# A minibinder for a nucleotidyltransferase domain

The target is a polymerase beta nucleotidyltransferase domain-containing protein from Candidatus Pacearchaeota; the sequence used may be just one domain of it. Its site was mostly helical, spanning I90 to E95 and N108 to D120, with K45 and K122 in loops.

Target sequence: MIRNRINTQFRIETKFEDIGKIAEEIAKIKSVKAVYLFGSCTTGKSHHFSDIDICVIGDLNEKDKYRALSPLSDNLDIVFFELLPIYIKIRVFTEGKPIIMKDLEAINRLKLRTLSEYLDFKPALNKFCMETLKCTIE

Starting 80-residue binder: NEFPRILEKVQRLVKNGKLEITDLLFIIIMLREFKGKDEDAKKLLKFVKEVFKQMKKYFPDDGEEFSEFFEEVIEEVFEE

This is the structural model for those sequences.
Amino acid sequence: MIRNRINTQFRIETKFEDIGKIAEEIAKIKSVKAVYLFGSCTTGKSHHFSDIDICVIGDLNEKDKYRALSPLSDNLDIVFFELLPIYIKIRVFTEGKPIIMKDLEAINRLKLRTLSEYLDFKPALNKFCMETLKCTIE
Amino acid sequence: NEFPRILEKVQRLVKNGKLEITDLLFIIIMLREFKGKDEDAKKLLKFVKEVFKQMKKYFPDDGEEFSEFFEEVIEEVFEE
């Protein structure tokens, strides 16, 4: 009984005004190069409850990833750029907003590499898939 | 070296009919920071602008909802 009430009372909700402070804490990790804010479509079989998505860009080892996840909450998701599908990586840069930029030159190189990989993938990506993603964004 | 390689890929996609208007927008948005800093990036963005004009000429209904936004981005990036 007390455990169930305590669990309900300790649900953590992240306020939008706190995102900057959270990103600054994540950026204290040396391997972090940038932090992006972006929206994601929460349709299909992914049952995400988050309204806020933060994308962490950098060469984080497992210890750094655990540290970066410490501000997780019921409405905040934290994702690592390197683990994203290529079509989501492109949307981070085109639809996302950088809220922390520690190494602009590294991010610019990553943008070019990401764009190049997207163009290599493009012959395999059918038009229907792209139109479906576009509709769900709206 | 990166920009000429990207340009080659864009040219191949145009030749094969696999490039869409949204791809052009992605390229412009992602590369606009390089316009004043790299001549090969400037060449790539000029090619992308020309491809957009050709696509609108032959496929006037494609990306109609993006046309005004695309023109604003092109003017911002190319400005001259």
């Amino acid at each position: 009984m007390i455990r169930n009430r305590i669990n309900t009372q300790f649900r953590i909700e992240t306020k939008f005004e706190d995102i900057g402070k959270i990103a600054e804490e994540i950026a204290k990790i040396k391997s972090v190069k940038a932090v992006y804010l972006f929206g994601s479509c929460t349709t299909g079989k992914s049952h995400h409850f988050s309204d806020i998505d933060i994308c962490v860009i950098g060469d984080l080892n497992e210890k750094d990833k655990y540290r970066a996840l410490s501000p997780l909450s019921d409405n905040l998701d934290i994702v690592f750029f390197e683990l994203l599908p290529i079509y989501i990586k492109i949307r981070v840069f085109t639809e996302g907003k950088p809220i922390i930029m520690k190494d602009l030159e590294a991010i610019n190189r990553l943008k070019l590499r990401t764009l190049s990989e997207y163009l290599d993938f493009k012959p395999a990506l059918n038009k229907f898939c792209m139109e479906t993603l576009k509709c769900t964004i709206e | 070296n990166e920009f000429p390689r990207i340009l080659e890929k864009v040219q191949r996609l145009v030749k094969n009919g696999k490039l869409e208007i949204t791809d052009l927008l992605f390229i412009i948005i992602m590369l606009r920071e390089f316009k004043g800093k790299d001549e090969d990036a400037k060449k790539l963005l000029k090619f992308v602008k020309e491809v957009f004009k050709q696509m609108k000429k032959y496929f006037p209904d494609d990306g109609e909802e993006f046309s005004e936004f695309f023109e604003e981005v092109i003017e911002e990036v190319f400005e001259e």

All structures and binding outcomes here were predicted by computer, not measured. Each variant was compared with its parent, the best design up to that point. Substitutions always refer to the binder.

## Helices 1 and 2

F3N/F26R replaced two phenylalanines: F3 lay against target L112, and F26 against target I90, T94 and Y118. The variant was predicted to bind worse. The binder moved, with N3 still beside L112, while R26 kept T94 and hydrogen-bonded to Y118 but lost I90. Reduced nonpolar contact may explain this, though either substitution could have been responsible.

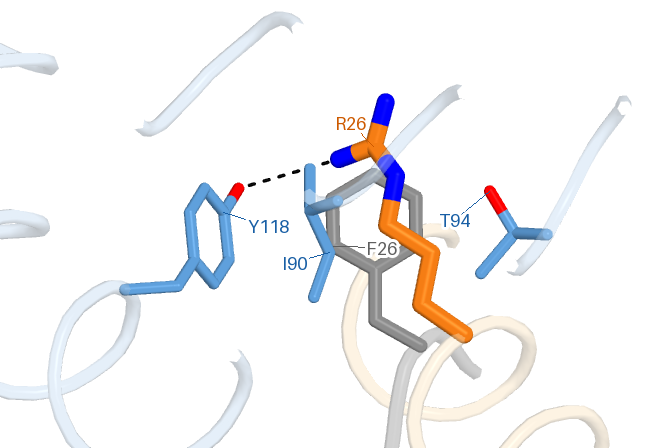
F26R with target I90, T94 and Y118, showing the old side chain in gray, the new in orange and the target's residues in blue. Throughout, dashed lines are the polar contacts of just the one model drawn; the text follows the consensus of the predictions, so the two can differ.

L13V shortened a leucine that rested on target L119. Predicted affinity fell. In the rearranged complex, V13 met target K122, binder V10 took over L119, and binder V14 and K18 reached target L133 and P123. Leucine's extra reach probably helped seat helix 1.

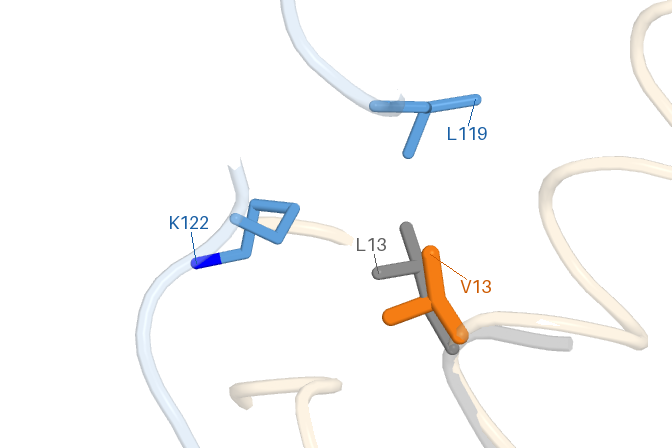
L13V with target L119 and K122, the old binder superimposed on the new pose.

M30I changed a methionine surrounded by target I90, F93, T94, K111 and L115. This variant was expected to be a stronger binder and became the parent. I30 kept all those neighbors except F93. A branched, less flexible side chain may have filled this largely nonpolar patch with less freedom to lose on binding.

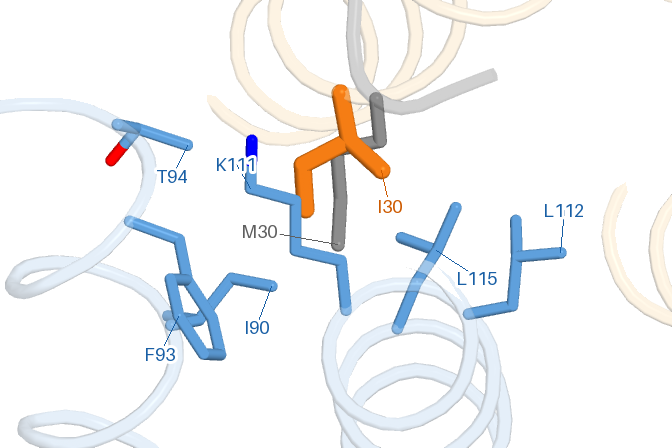
M30I among target I90, F93, T94, K111, L112 and L115.

F34V removed a ring that touched target N108 and L112. It was predicted to be harmless, but no improvement, so the parent stayed. V34 retained both neighbors and added target K111, while binder I30 lost target I90. A smaller hydrophobic group apparently sufficed.

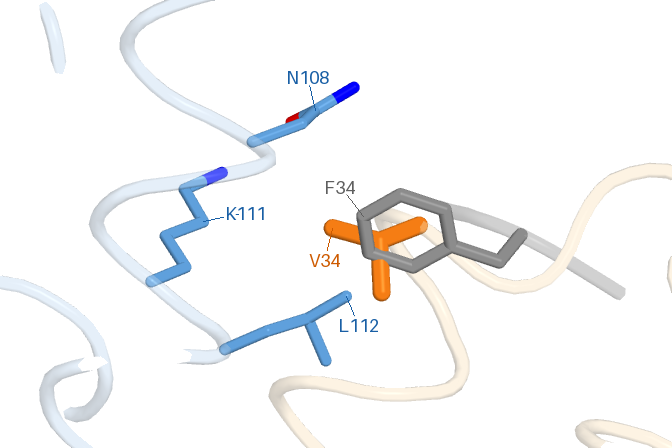
F34V beside target N108, K111 and L112.

D23E/I30T altered both the aspartate that hydrogen-bonded to target Y118 and formed a salt bridge with target K122, and the isoleucine introduced earlier. Predicted affinity dropped sharply, and the binder could not be placed reliably. A longer acid might have disturbed the polar geometry, or threonine might have been too small and polar for its patch.

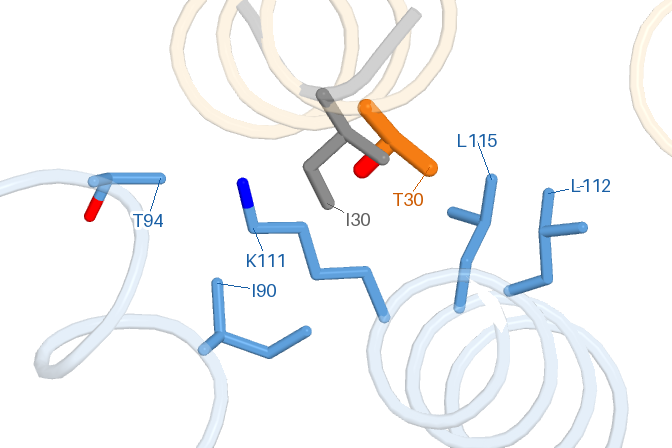
I30T with target I90, T94, K111, L112 and L115.

## Helix 4 and the central face

E65H/F69P changed a loop residue and a helix 4 residue, neither in consistent contact with the target. The pair was predicted to bind better and was carried forward. H65 made no lasting contact and P69 only grazed target T42 and T94, but binder F70 now lay against target T94 and E95. Proline restricts the backbone and may have repositioned helix 4, although its effect was not isolated.

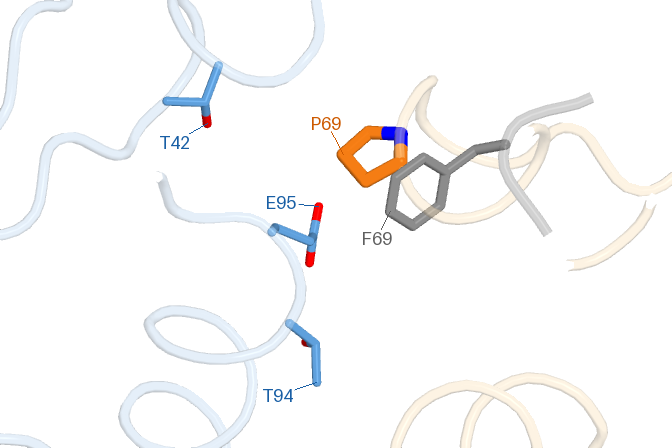
F69P near target T42, T94 and E95, the old binder superimposed on the new pose.

I6F/I30Y put aromatic rings in place of I6, which touched target L115, and I30, which touched target I90, T94, K111 and L115. The variant was expected to be a much weaker binder, and no dependable complex emerged. Either ring, or both, could have crowded the surface around L115.

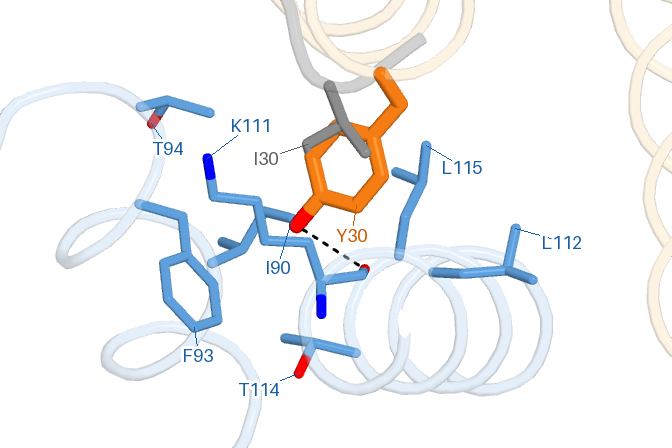
I30Y with target I90, F93, T94, K111, L112, T114 and L115.

In F26Y/E33Y, the original F26 contacted target I90, R91, T94 and Y118, while E33 just brushed target K111. Predicted binding held level, and the parent was retained. Y26 kept all but R91, Y33 met target N108, and binder F70 lost T94. Tyrosine seemingly preserved the useful ring surface at position 26.

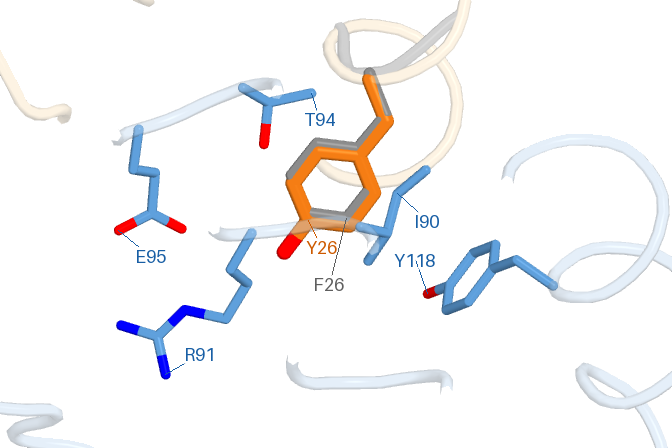
F26Y with target I90, R91, T94, E95 and Y118, the old binder superimposed on the new pose.

## The rim and the loops

E2Q/E33K removed two acids that only skimmed the target, at L112 and K111 respectively. It scored about even with the parent and was not kept. Q2 lightly touched target L112, R113 and S116, K33 stayed near K111, and binder V14 and Q54 gained target M130 and L133. Tolerance of a charge reversal suggested that position 33 contributed little.

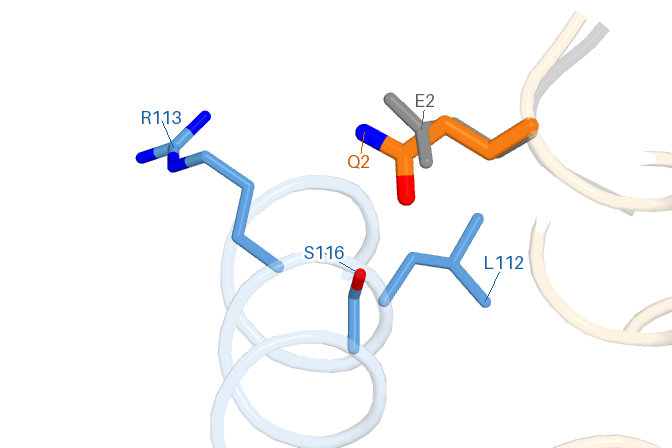
E2Q near target L112, R113 and S116.

G17I/D23I replaced a loop glycine lying loosely by target A124, N126 and M130, along with the aspartate bonded to target Y118 and K122. The pair was predicted to be very harmful, leaving the binder's position uncertain. Isoleucine could not supply aspartate's hydrogen bond or salt bridge, and it might also have strained the loop at position 17.

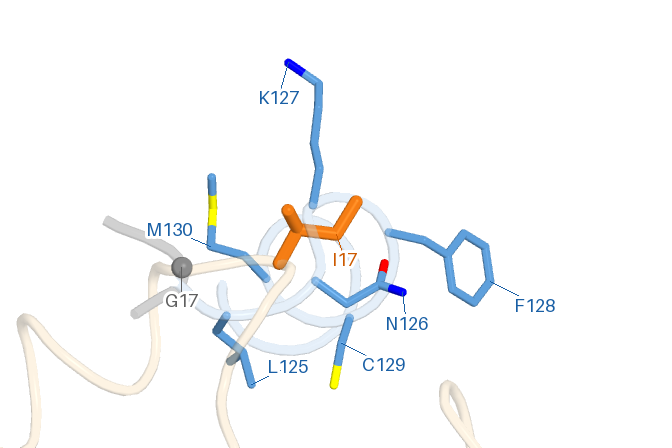
G17I by target residues L125 to M130, the variant superimposed on the earlier design's pose.

M55Q/F70L changed M55, in helix 3 without regular target contact, and F70, which rested on target T94 and E95. Predicted affinity rose, making this the new parent. Q55 formed no persistent contact, L70 kept only E95, and binder P69 also settled against E95. The smaller leucine may have let helix 4 fit better, but an indirect effect of Q55 remained possible.

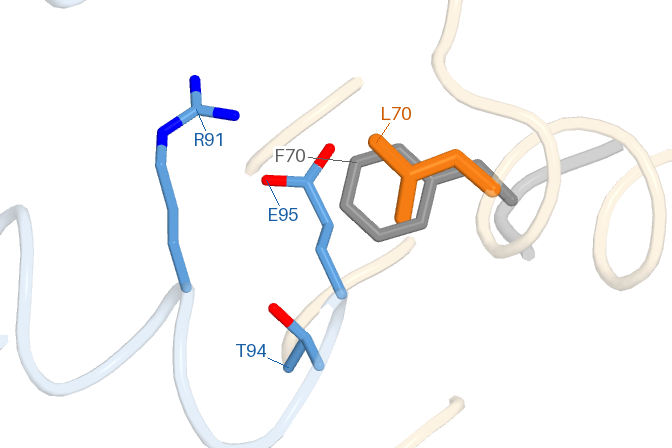
F70L beside target R91, T94 and E95.

T22V/E33D exchanged a threonine with no stable target contact and the glutamate at the fringe of target K111. Expected binding was essentially unchanged, as was the choice of parent. The binder shifted, V22 grazed target R91, and D33 formed a salt bridge with K111. Exposed charge pairs often gain little because water competes for both partners.

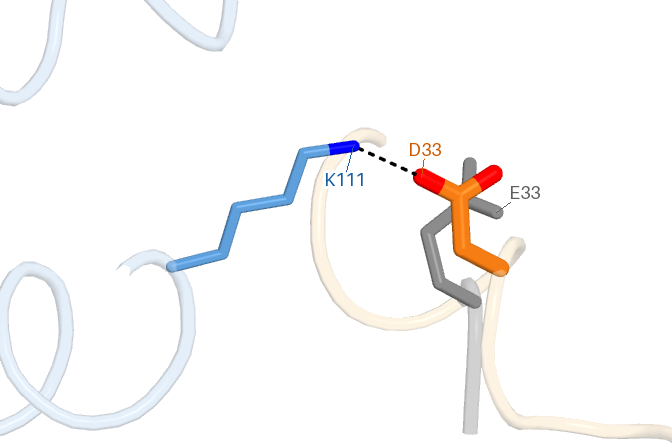
E33D next to target K111.

K18W enlarged a loop residue that had only glancing contact with target K122. It scored alongside the parent and was set aside. With the binder repositioned, W18 lay on target P123 and made a backbone hydrogen bond to target N126. These added contacts did not explain the flat result.

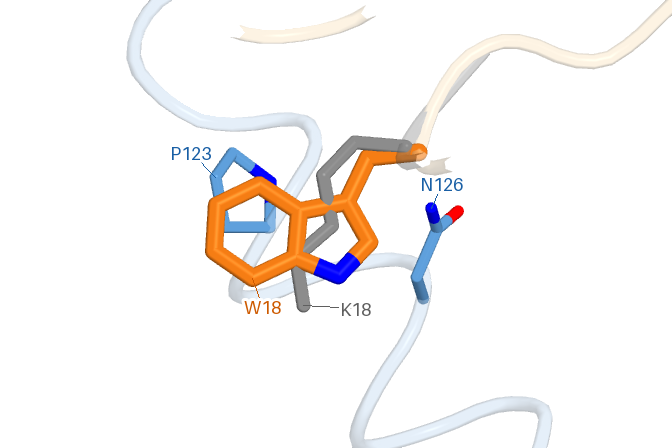
K18W with target P123 and N126, the old binder superimposed on the new pose.

## Helix 2 and the surface around target T94 and E95

F26D/H65E swapped out the ring spanning target I90, R91, T94 and Y118, and a histidine that now brushed target K45. The variant was expected to be a weaker binder. D26 kept T94 and formed a salt bridge with R91, but lost I90 and Y118, while E65 had no consistent partner. Binder D23, I30 and L70 also lost contacts, though I6 and E33 gained some. Charge probably compensated poorly for the missing ring, but H65E may have contributed.

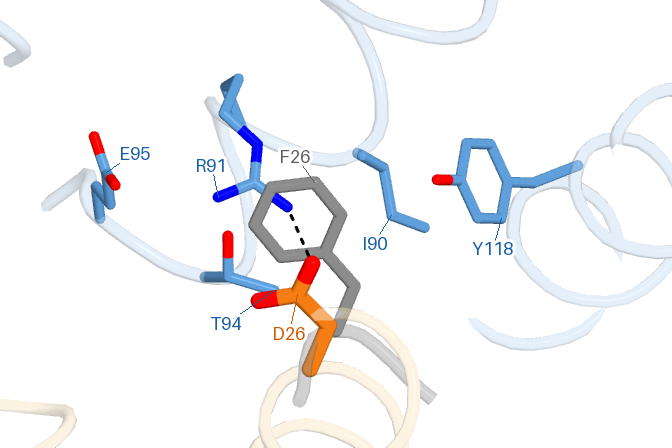
F26D with target I90, R91, T94, E95 and Y118.

K15R/S67T changed a lysine without a regular target partner and a loop serine hydrogen-bonded to target E95. It scored below the parent. R15 found no steady partner either. In a shifted complex, T67 touched target T42 and E95 without that hydrogen bond, and binder P69 and L70 both left E95. Threonine's extra methyl may have unsettled this corner, although it was not tested alone.

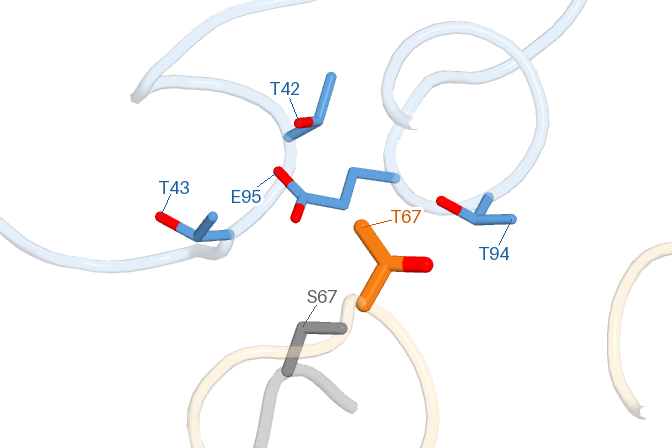
S67T with target T42, T43, T94 and E95, the old binder superimposed on the new pose.

F26M/I29K again replaced the ring over target I90, R91, T94 and Y118, together with an isoleucine touching T94. Predicted affinity hardly moved, so the parent stood. The binder adjusted, with M26 keeping I90, T94 and Y118, K29 keeping T94, and binder I30 losing target K111. Position 26 thus seemed to need nonpolar bulk rather than a ring specifically.

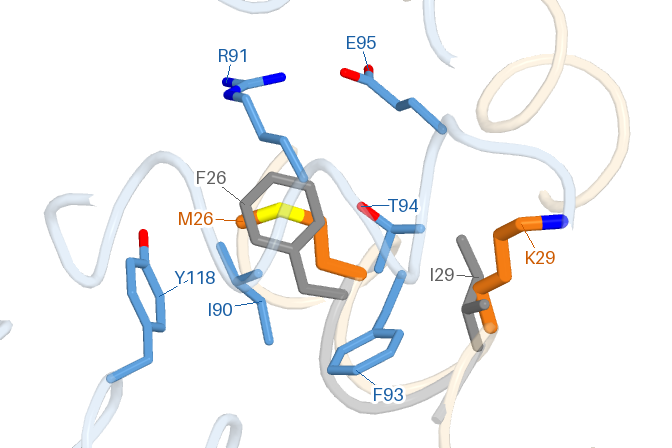
F26M/I29K with target I90, R91, F93, T94, E95 and Y118.

E33D/F34V shortened the glutamate skimming target K111 and the phenylalanine against target N108 and L112. The combination was predicted to be neutral and was not adopted. D33 again formed a salt bridge with K111, while V34 touched N108 and K111 but lost L112. This end of helix 2 appeared forgiving.

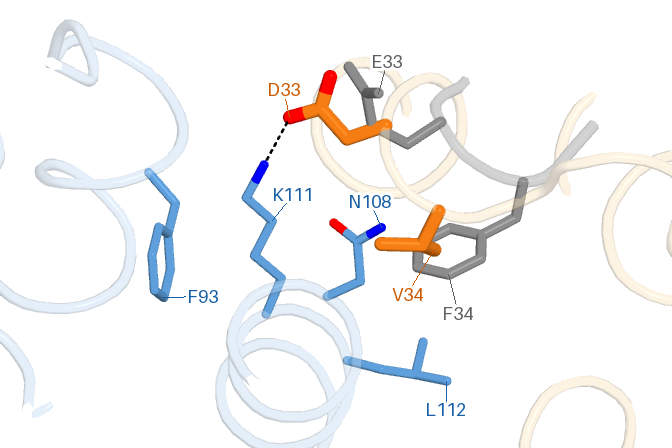
E33D/F34V with target F93, N108, K111 and L112.

## The whole interface

The best design carried M30I/M55Q/E65H/F69P/F70L. It was predicted to bind far better than the starting binder, with a confidently modelled interface.

Final sequence: NEFPRILEKVQRLVKNGKLEITDLLFIIIILREFKGKDEDAKKLLKFVKEVFKQQKKYFPDDGEHFSEPLEEVIEEVFEE

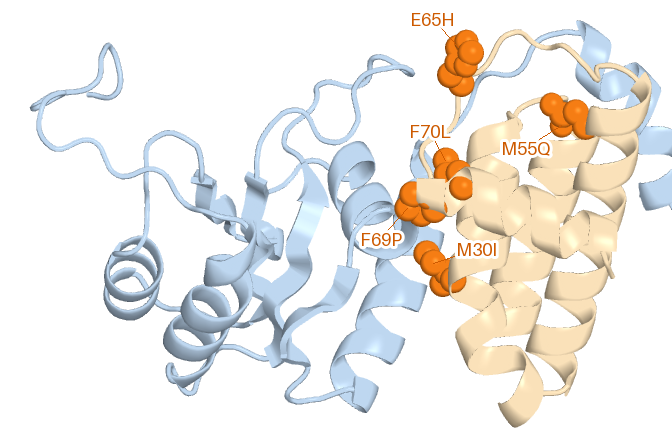
The final complex, with the target in pale blue, the binder in pale orange and side chains that differ from the start as orange spheres.

The predictions favored a nonpolar center on helix 2. At binder position 30, facing target I90, T94, K111 and L115, isoleucine outdid methionine, the only gain traced to a single substitution. Position 26 accepted phenylalanine, tyrosine or methionine across target I90, T94 and Y118. Binder F3, I6, I27 and L13 extended this surface over target L112, L115 and L119, with leucine preferred to valine at 13.

Polar contacts bordered that center: binder D23 with target Y118 and K122, E20 with K122, and K9 with target S116 and D120, though K9 and E20 were never varied. Around target E95, the favored design had a hydrogen-bonding S67 beside the compact P69 and L70. Positions 18, 33 and 34 tolerated change without predicted gain.

The predictions argued against charge at 26, threonine or tyrosine at 30, glutamate or isoleucine at 23, and threonine at 67. Each of those warnings came from a double substitution, so the partner could share the blame.